# Mutating a nanobody against a DUF3791 protein

The target was a small DUF3791 domain-containing protein from Schaedlerella.

Target sequence: MSKREQLMEYITQDVVAFLAEDRQLDFAEAMRIFYTSETYERILDEETGLYLEGAAYIYDILTTELDHGGLTQPEY

Starting nanobody: QVQLVESGGGLVQPRGSLRLSCAASGFISDFQFVSWYRQAPGKEREMVSTILIRTGRTNYSDSVKGRFTISRDNAKNTVYLHMNSLKPEDTAVYYCNAFKRGENPWGQGTQVTVSS

Here is the predicted structure of the unmutated complex.
């Protein structure tokens, strides 16, 4: 497992735990929300450098995304 | 869409063991995680265990922690649930569910019955 992959796993683990606790979700549901989020897509893009950030920072981004209306449909 | 087929359910005595299998028609390695759920008569479906396919990291509900073990075999496109120390309250239909963005299939379920 690469260093980048290890860092992404640590972020995912903490962000999903924060989400599950804060919104009273089971682990699988919290994971599904995270993996379908725009926040996750931005972390996958190495050029953003987000995989180098702390989980609390990423969770703030995720929370902002979810609170701003949830579903943002990508335009064509 | 990938199809999932559960097997390995059956009738077992208390403190017995079973191994459930969730066989995928495609590559299990394409999914982020696979979960086992269960549903007893008159109850809501509940998560039992989850495995992250890439890393093998596992999570368990408190009701099964220490008794059940989830594992994967990517070469066989199969996820397993090893159930030990079974109790009557484990009686349920067990379903597997796999997740990746855009695809979240469920299996048909396999019955586990723990008699007294």
């Amino acid at each position: 497992m690469s260093k980048r992959e290890q860092l992404m796993e640590y972020i995912t683990q903490d962000v999903v735990a924060f989400l599950a606790e804060d919104r009273q979700l089971d682990f699988a549901e919290a994971m599904r929300i995270f993996y379908t989020s725009e926040t996750y897509e931005r972390i996958l893009d190495e050029e953003t450098g987000l995989y180098l950030e702390g989980a609390a920072y990423i969770y703030d981004i995720l929370t902002t995304e979810l609170d701003h209306g949830g579903l943002t449909q990508p335009e064509y | 869409q990938v199809q999932l087929v559960e097997s390995g359910g059956g009738l077992v005595q208390p403190r017995g063991s079973l191994r459930l299998s969730c066989a995928a028609s495609g590559f299990i390695s394409d999914f982020q995680f696979v979960s086992w759920y269960r549903q007893a008569p008159g109850k809501e479906r509940e998560m039992v265990s989850t495995i992250l396919i890439r890393t093998g990291r596992t999570n368990y509900s408190d009701s099964v922690k220490g008794r059940f073990t989830i594992s994967r075999d990517n070469a066989k496109n199969t996820v397993y649930l090893h159930m030990n120390s079974l109790k009557p309250e484990d009686t349920a239909v067990y379903y597997c569910n796999a997740f990746k963005r855009g695809e979240n299939p469920w299996g048909q379920g396999t019955q586990v019955t723990v008699s007294s």

The site was mostly helical, running from E5, E9 and Q13 across F27, A28, M31, R32 and Y35 to Y40 and E41. Numbering is sequential along each chain, with no antibody scheme applied. All structures and changes in binding here were predicted, and none was measured. Each mutant was built on, and compared with, the best design up to that point, the working design.

## F33V

The nanobody's F33, in CDR1, lay against target A28, M31, R32 and Y35. With valine there, predicted affinity fell steeply, and the complex could not be modelled reliably. A short, branched side chain probably could not cover the surface that the ring had spanned.

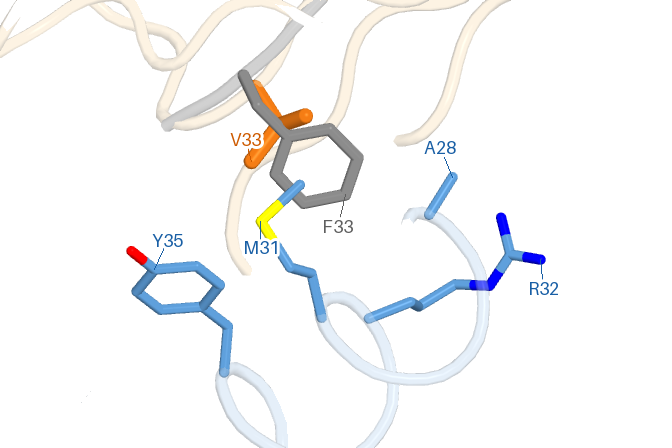
F33V, laid onto the earlier pose beside target A28, M31, R32 and Y35, with the old side chain gray, the new orange and target residues blue. These views use one predicted model apiece and draw its polar contacts as dashes; the text counts only contacts that most of the models share.

## N59T

In CDR2, N59 rested on the target's F27. The threonine mutant came out far behind in the prediction, with no dependable binding position. Threonine branches closer to the backbone and may have fitted poorly, but this contact alone did not explain so large a loss.

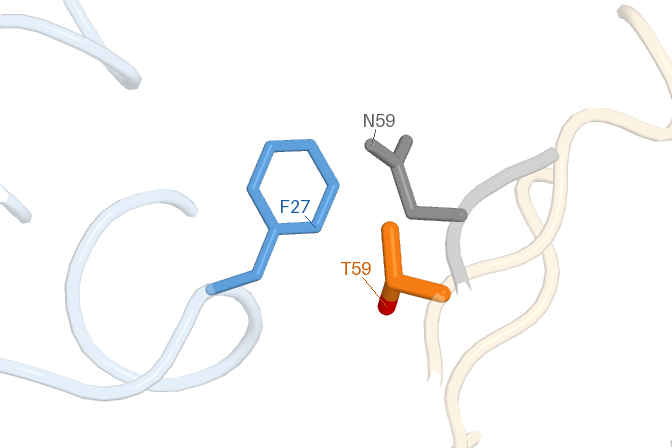
N59T beside target F27.

## L52K and N104G

L52 in CDR2 touched target M31, while N104 in CDR3 only grazed target R32. Changing both made the nanobody much less likely to bind, by the model, and left its placement uncertain. A charge beside methionine or a looser CDR3 could have been responsible; the two were not separated.

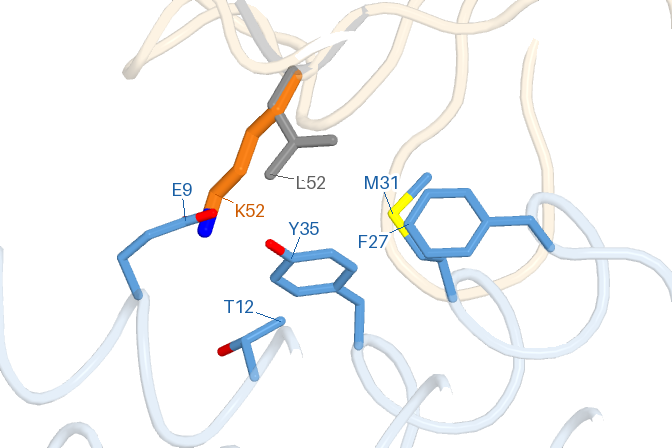
L52K on the earlier pose, with target E9, T12, F27, M31 and Y35.

## F33S and T55N

This mutant replaced the F33 ring, over target M31 and its neighbours, along with CDR2's T55, which met target E9. Predicted affinity dropped sharply, and no trustworthy complex emerged. Given the valine result, losing the ring was probably enough, so little could be learned about asparagine at 55.

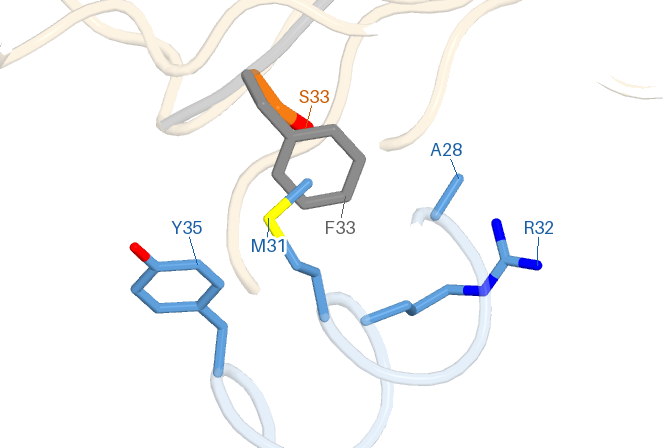
F33S on the earlier pose, facing target A28, M31, R32 and Y35.

## R57F

R57 in CDR2 lay along the target's Q13. With phenylalanine in its place, the mutant came out far ahead in the prediction and became the working design. The ring kept Q13 and also reached target F27, as did the nanobody's framework M47. Arginine had formed no salt bridge here, so the exchange apparently sacrificed little while building a hydrophobic cluster around the target's aromatic ring.

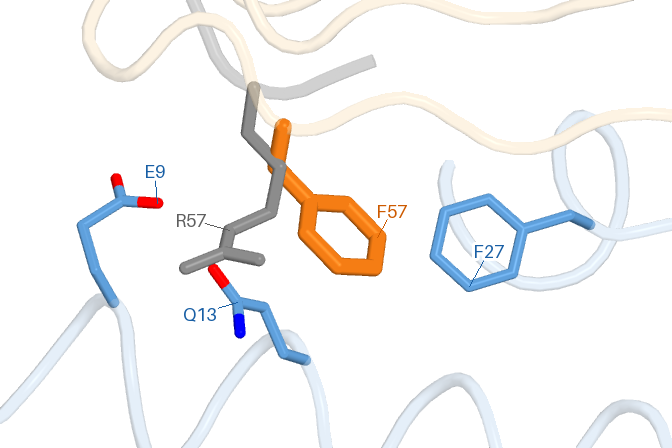
R57F with target E9, Q13 and F27.

## Q32F and F33V

The nanobody's Q32 leaned on target Y35 and by now hydrogen-bonded to target Y40; next to it, F33 still covered the patch around target M31. The double mutant fell far behind in the prediction and had no well-defined pose. F33V had done the same alone, and a new ring one position earlier evidently did not compensate.

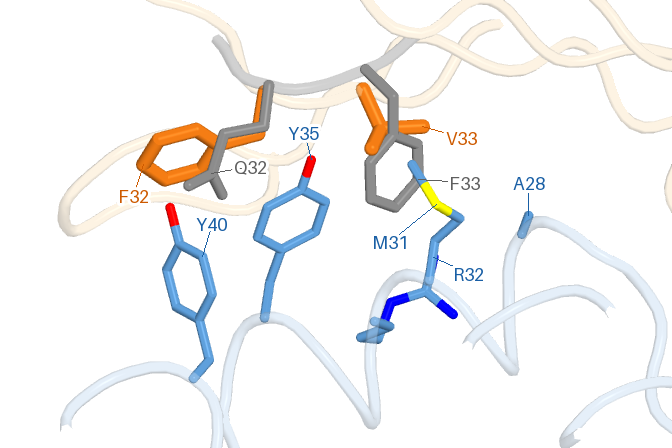
Q32F and F33V on the earlier pose, with target A28, M31, R32, Y35 and Y40.

## Q32L and N97R

Here the nanobody's Q32, against target Y35 and Y40, was changed together with CDR3's N97, which hydrogen-bonded to target R32. Binding became much less likely, by the model, and the arrangement of the chains was unresolved. Leucine could not keep the bond to Y40, and arginine would have brought positive charge toward R32. Either might have caused the loss.

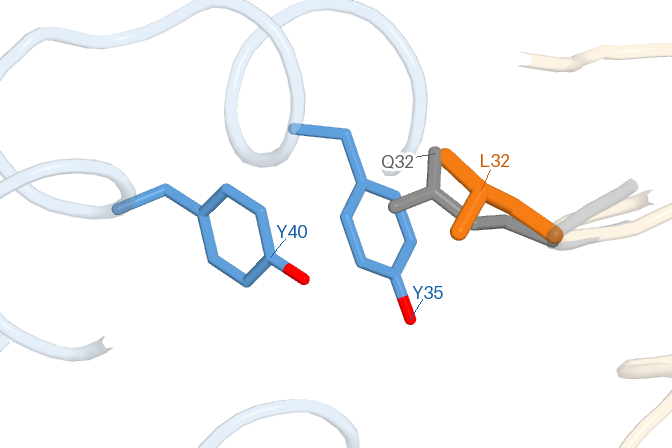
Q32L on the earlier pose, near target Y35 and Y40.

## R54S

R54 in CDR2 had formed a salt bridge with target E5 at the start, but had no persistent partner in the working design. Serine left predicted affinity about level, and was not kept. It just brushed target M1, which suggested that this edge position was contributing little.

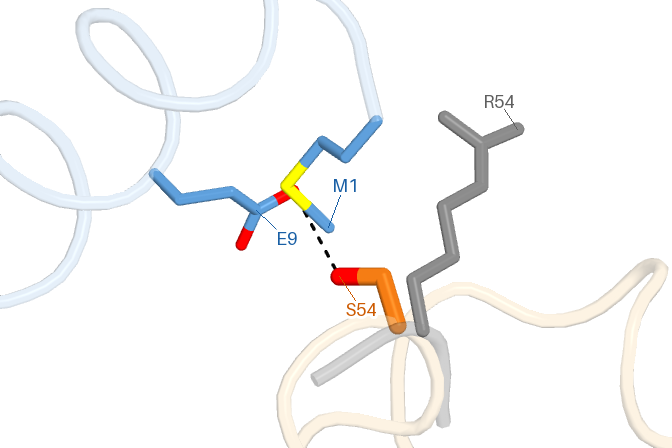
R54S near target M1 and E9.

## R101P

R101 in CDR3 lay against target Y35 and E41 and made a salt bridge with the latter. The proline mutant ran roughly even in the prediction, so arginine stayed. Proline only skimmed Y35. The nanobody's F99 also lost Y35, and its N97 and N104 lost their hydrogen bonds to target R32. The contacts did not explain the even result, though a stiffer loop might have offset the losses.

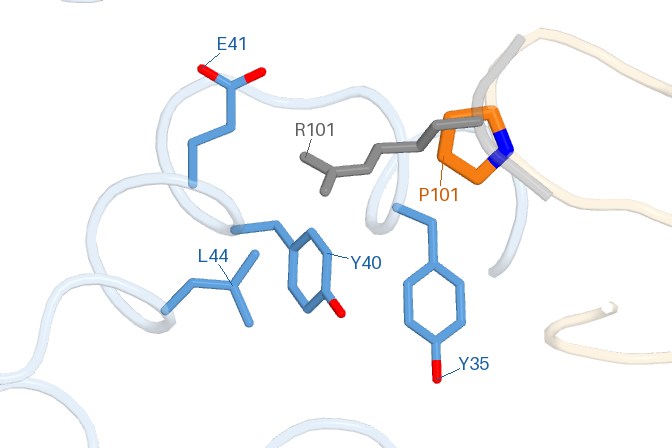
R101P with target Y35, Y40, E41 and L44.

## F57L

The nanobody's F57 bridged target Q13 and F27. When it became leucine, predicted affinity fell, and the ring was retained. Leucine held Q13 but missed F27, and the nanobody's R101 came away from target Y35. Since neither arginine nor leucine reached F27, the flat ring's shape and reach seemed to matter beyond simple hydrophobicity.

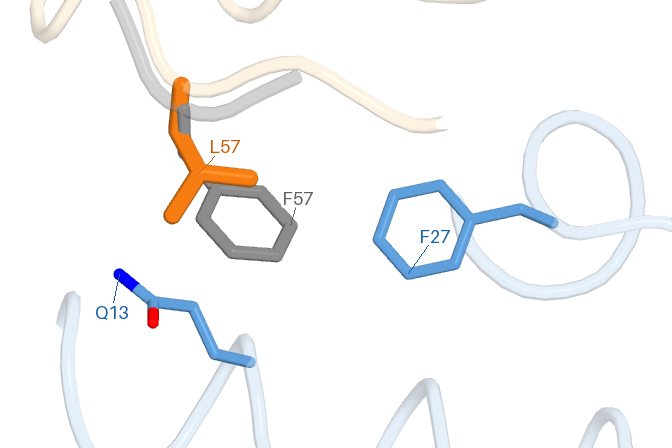
F57L beside target Q13 and F27.

## F99E

F99 in CDR3 sat against target R32, Y35 and T36. Glutamate put the mutant far behind in the prediction, without a credible bound structure. Although an acid might in principle pair with R32, this spot probably needed a broad nonpolar face, and burying a carboxylate would have been costly.

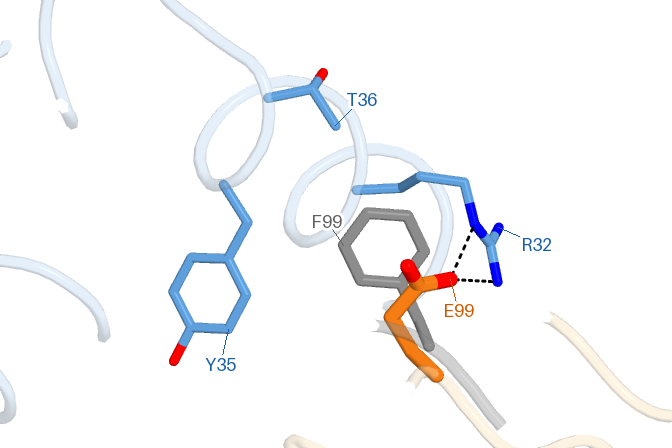
F99E with target R32, Y35 and T36.

## L52N

This time the nanobody's L52, in contact with target M31, was changed alone. The asparagine mutant was about as likely to bind, by the model, and was not adopted. It hydrogen-bonded to target E9, while the nanobody's T50 picked up M31. One interaction seemed to have paid for another, so position 52 did not have to be hydrophobic.

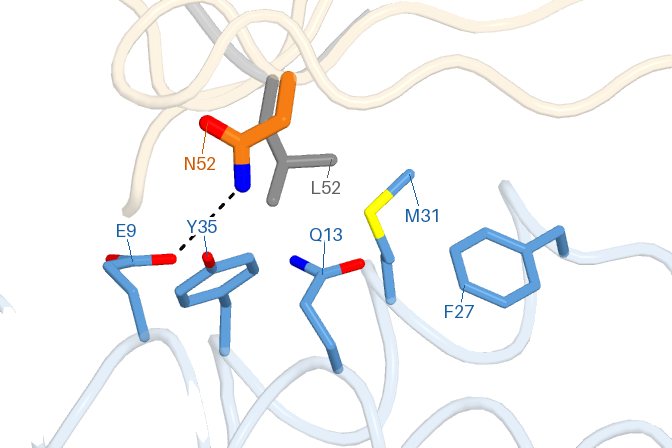
L52N among target E9, Q13, F27, M31 and Y35.

## T55R

The nanobody's T55 touched target M1 and E9 in the working design. With arginine, the mutant came out behind in the prediction. The longer side chain ran along target E9 and Y10 and hydrogen-bonded to Q13, but made no salt bridge, and the nanobody's N104 lost its bond to target R32. The added bulk may have nudged the nanobody out of its preferred position.

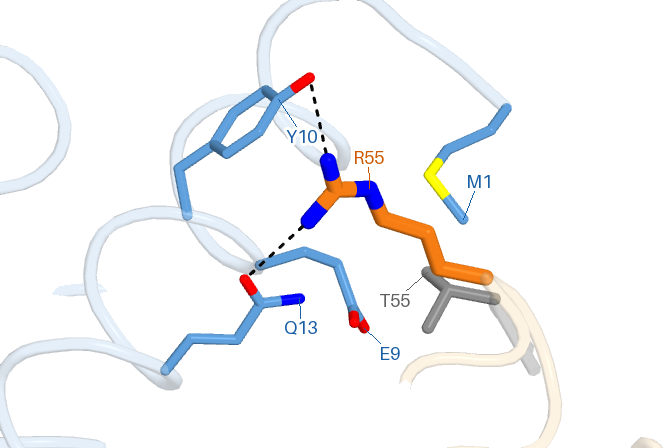
T55R with target M1, E9, Y10 and Q13.

## F99Y and R101I

Both mutations lay in CDR3, where F99 covered target R32, Y35 and T36, and R101 met target Y35 and paired with E41. Predicted affinity went down. Tyrosine kept R32 and Y35 but lost T36, while isoleucine gave up the salt bridge and only grazed target Y35 and Y40. The nanobody's framework Y37 gained a hydrogen bond to R32 as N104 lost its own. The cost could not be assigned to either mutation.

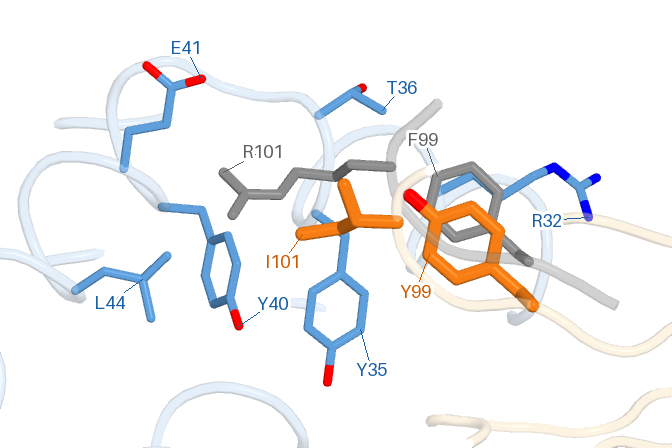
F99Y and R101I with target R32, Y35, T36, Y40, E41 and L44.

## R101Y

The nanobody's R101, with its Y35 contact and E41 salt bridge on the target, next became tyrosine. This mutant was less likely to bind, by the model. Tyrosine traded those contacts for a hydrogen bond to target Y40. Proline had lost the salt bridge without a net penalty, so lost charge was unlikely to be the whole reason; the bulky ring may have suited the loop poorly.

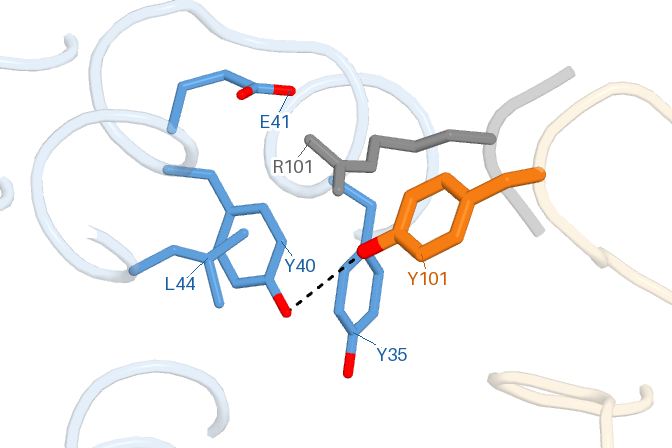
R101Y near target Y35, Y40, E41 and L44.

## T55S and N104E

On the nanobody, T55 lay against target M1 and E9, and N104 hydrogen-bonded to target R32. Predicted affinity rose with the pair of mutations, and both entered the working design. Serine kept E9, while glutamate formed a salt bridge with R32. The nanobody's Y37 also hydrogen-bonded to R32, and its R101 to the backbone of target T36. Charge pairing was a plausible source of the gain, but neither mutation was tested alone.

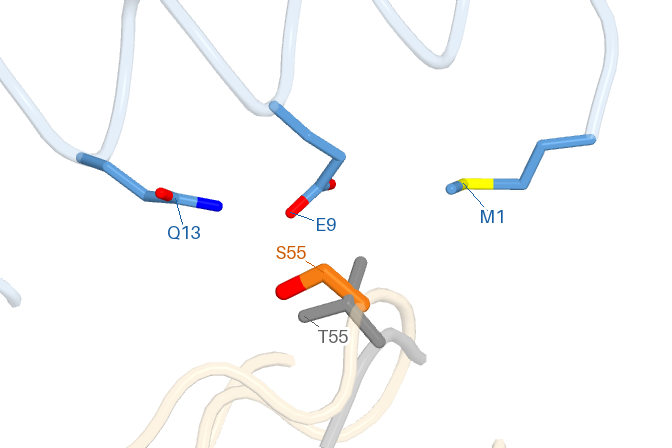
T55S with target M1, E9 and Q13.

## S35E

The nanobody's S35, at the end of CDR1, made only glancing contact with target A28. Glutamate lowered predicted affinity drastically, and the model found no convincing way to seat the nanobody. Target R32 was nearby, but there was probably too little room for a longer, charged side chain.

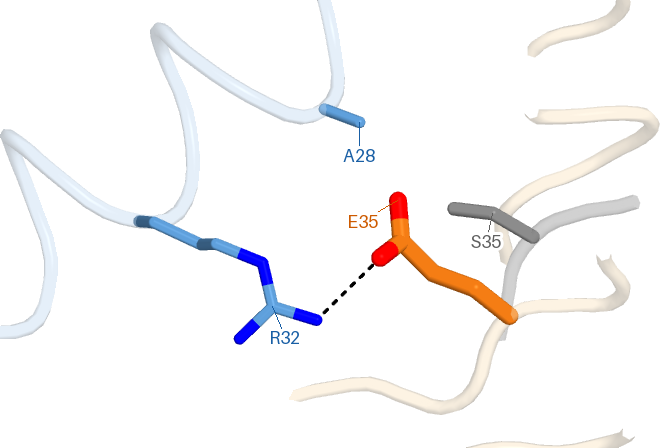
S35E near target A28 and R32.

## S55T and R101P

This mutant restored threonine at the nanobody's S55, which touched target E9, and put proline in place of R101, which engaged target T36 and E41. It came out behind in the prediction. Threonine regained target M1, whereas proline lost the backbone hydrogen bond and salt bridge and merely brushed target Y35. Proline had been neutral earlier, so either arginine now mattered more, or serine had been helping, or both.

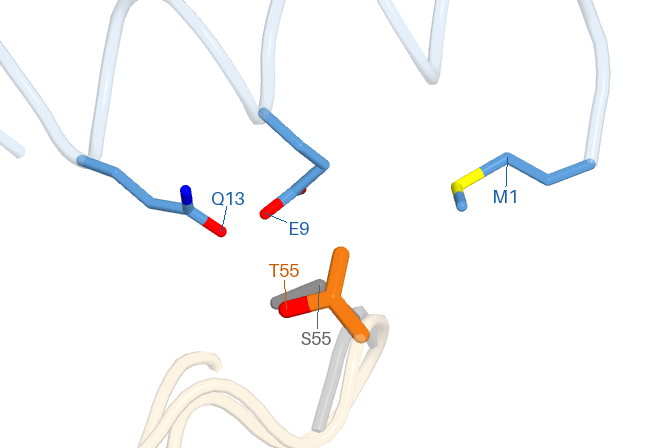
S55T with target M1, E9 and Q13.

## F33E and F99Y

The nanobody's F33 and F99 both touched target R32 and Y35, with F33 extending to A28 and M31, and F99 to T36. Mutating both left it far less likely to bind, by the model, and no reliable pose remained. Tyrosine at 99 had allowed a defined complex before, so suspicion fell mainly on the glutamate, which would have faced a largely nonpolar patch.

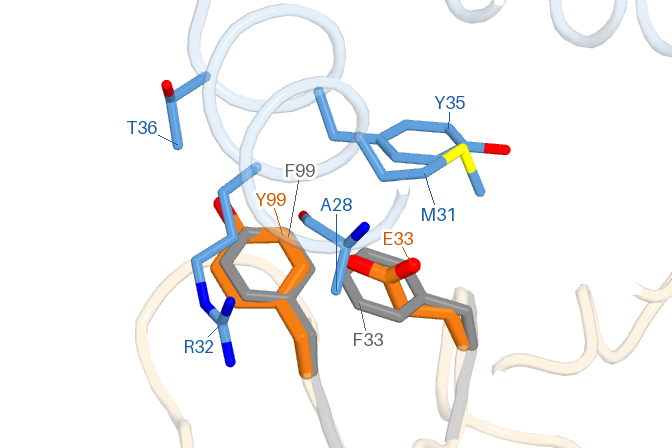
F33E and F99Y on the earlier pose, with target A28, M31, R32, Y35 and T36.

## The final design

The best design carried T55S, R57F and N104E. It came out far ahead of the starting nanobody in the prediction, with a confidently modelled interface.

Final sequence: QVQLVESGGGLVQPRGSLRLSCAASGFISDFQFVSWYRQAPGKEREMVSTILIRSGFTNYSDSVKGRFTISRDNAKNTVYLHMNSLKPEDTAVYYCNAFKRGEEPWGQGTQVTVSS

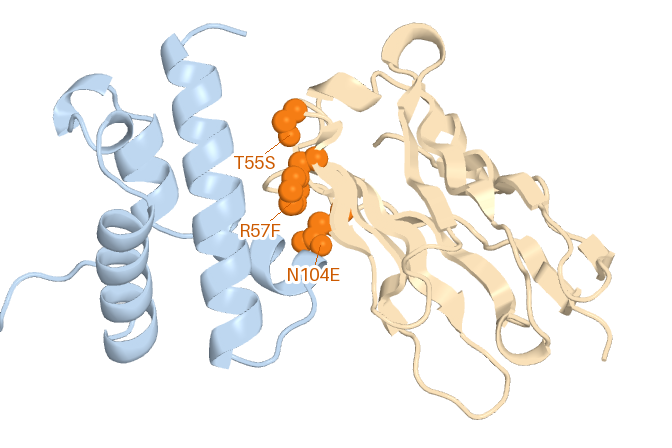
The final complex, with the target pale blue, the nanobody pale orange and the side chains that differ from the start as orange spheres.

## What this target wanted from a binder

The predictions favored phenylalanine at three nanobody positions: 33 over target A28, M31, R32 and Y35; 99 against target R32, Y35 and T36; and 57 between target Q13 and F27. Every mutant lacking F33 fell far behind in the prediction, as did the one with an acid at 99, and leucine was a poorer choice at 57.

Around these rings, the model favored polar partners for the target's charges. Target R32 was met by the nanobody's Y37, N97 and E104, and target E41 by R101, although proline could stand in at 101 in one background. The acid at 104 and serine at 55 were favored as a pair. Nanobody positions 52 and 54 were more forgiving, accepting asparagine and serine respectively.

The predictions argued for keeping the nanobody's N59 and a small residue at its position 35, and against arginine at 55 or tyrosine at 101. They also discouraged adding acids merely because target R32 was close: glutamate appeared in a favored design at 104, but only in strongly disfavored ones at 33, 35 and 99.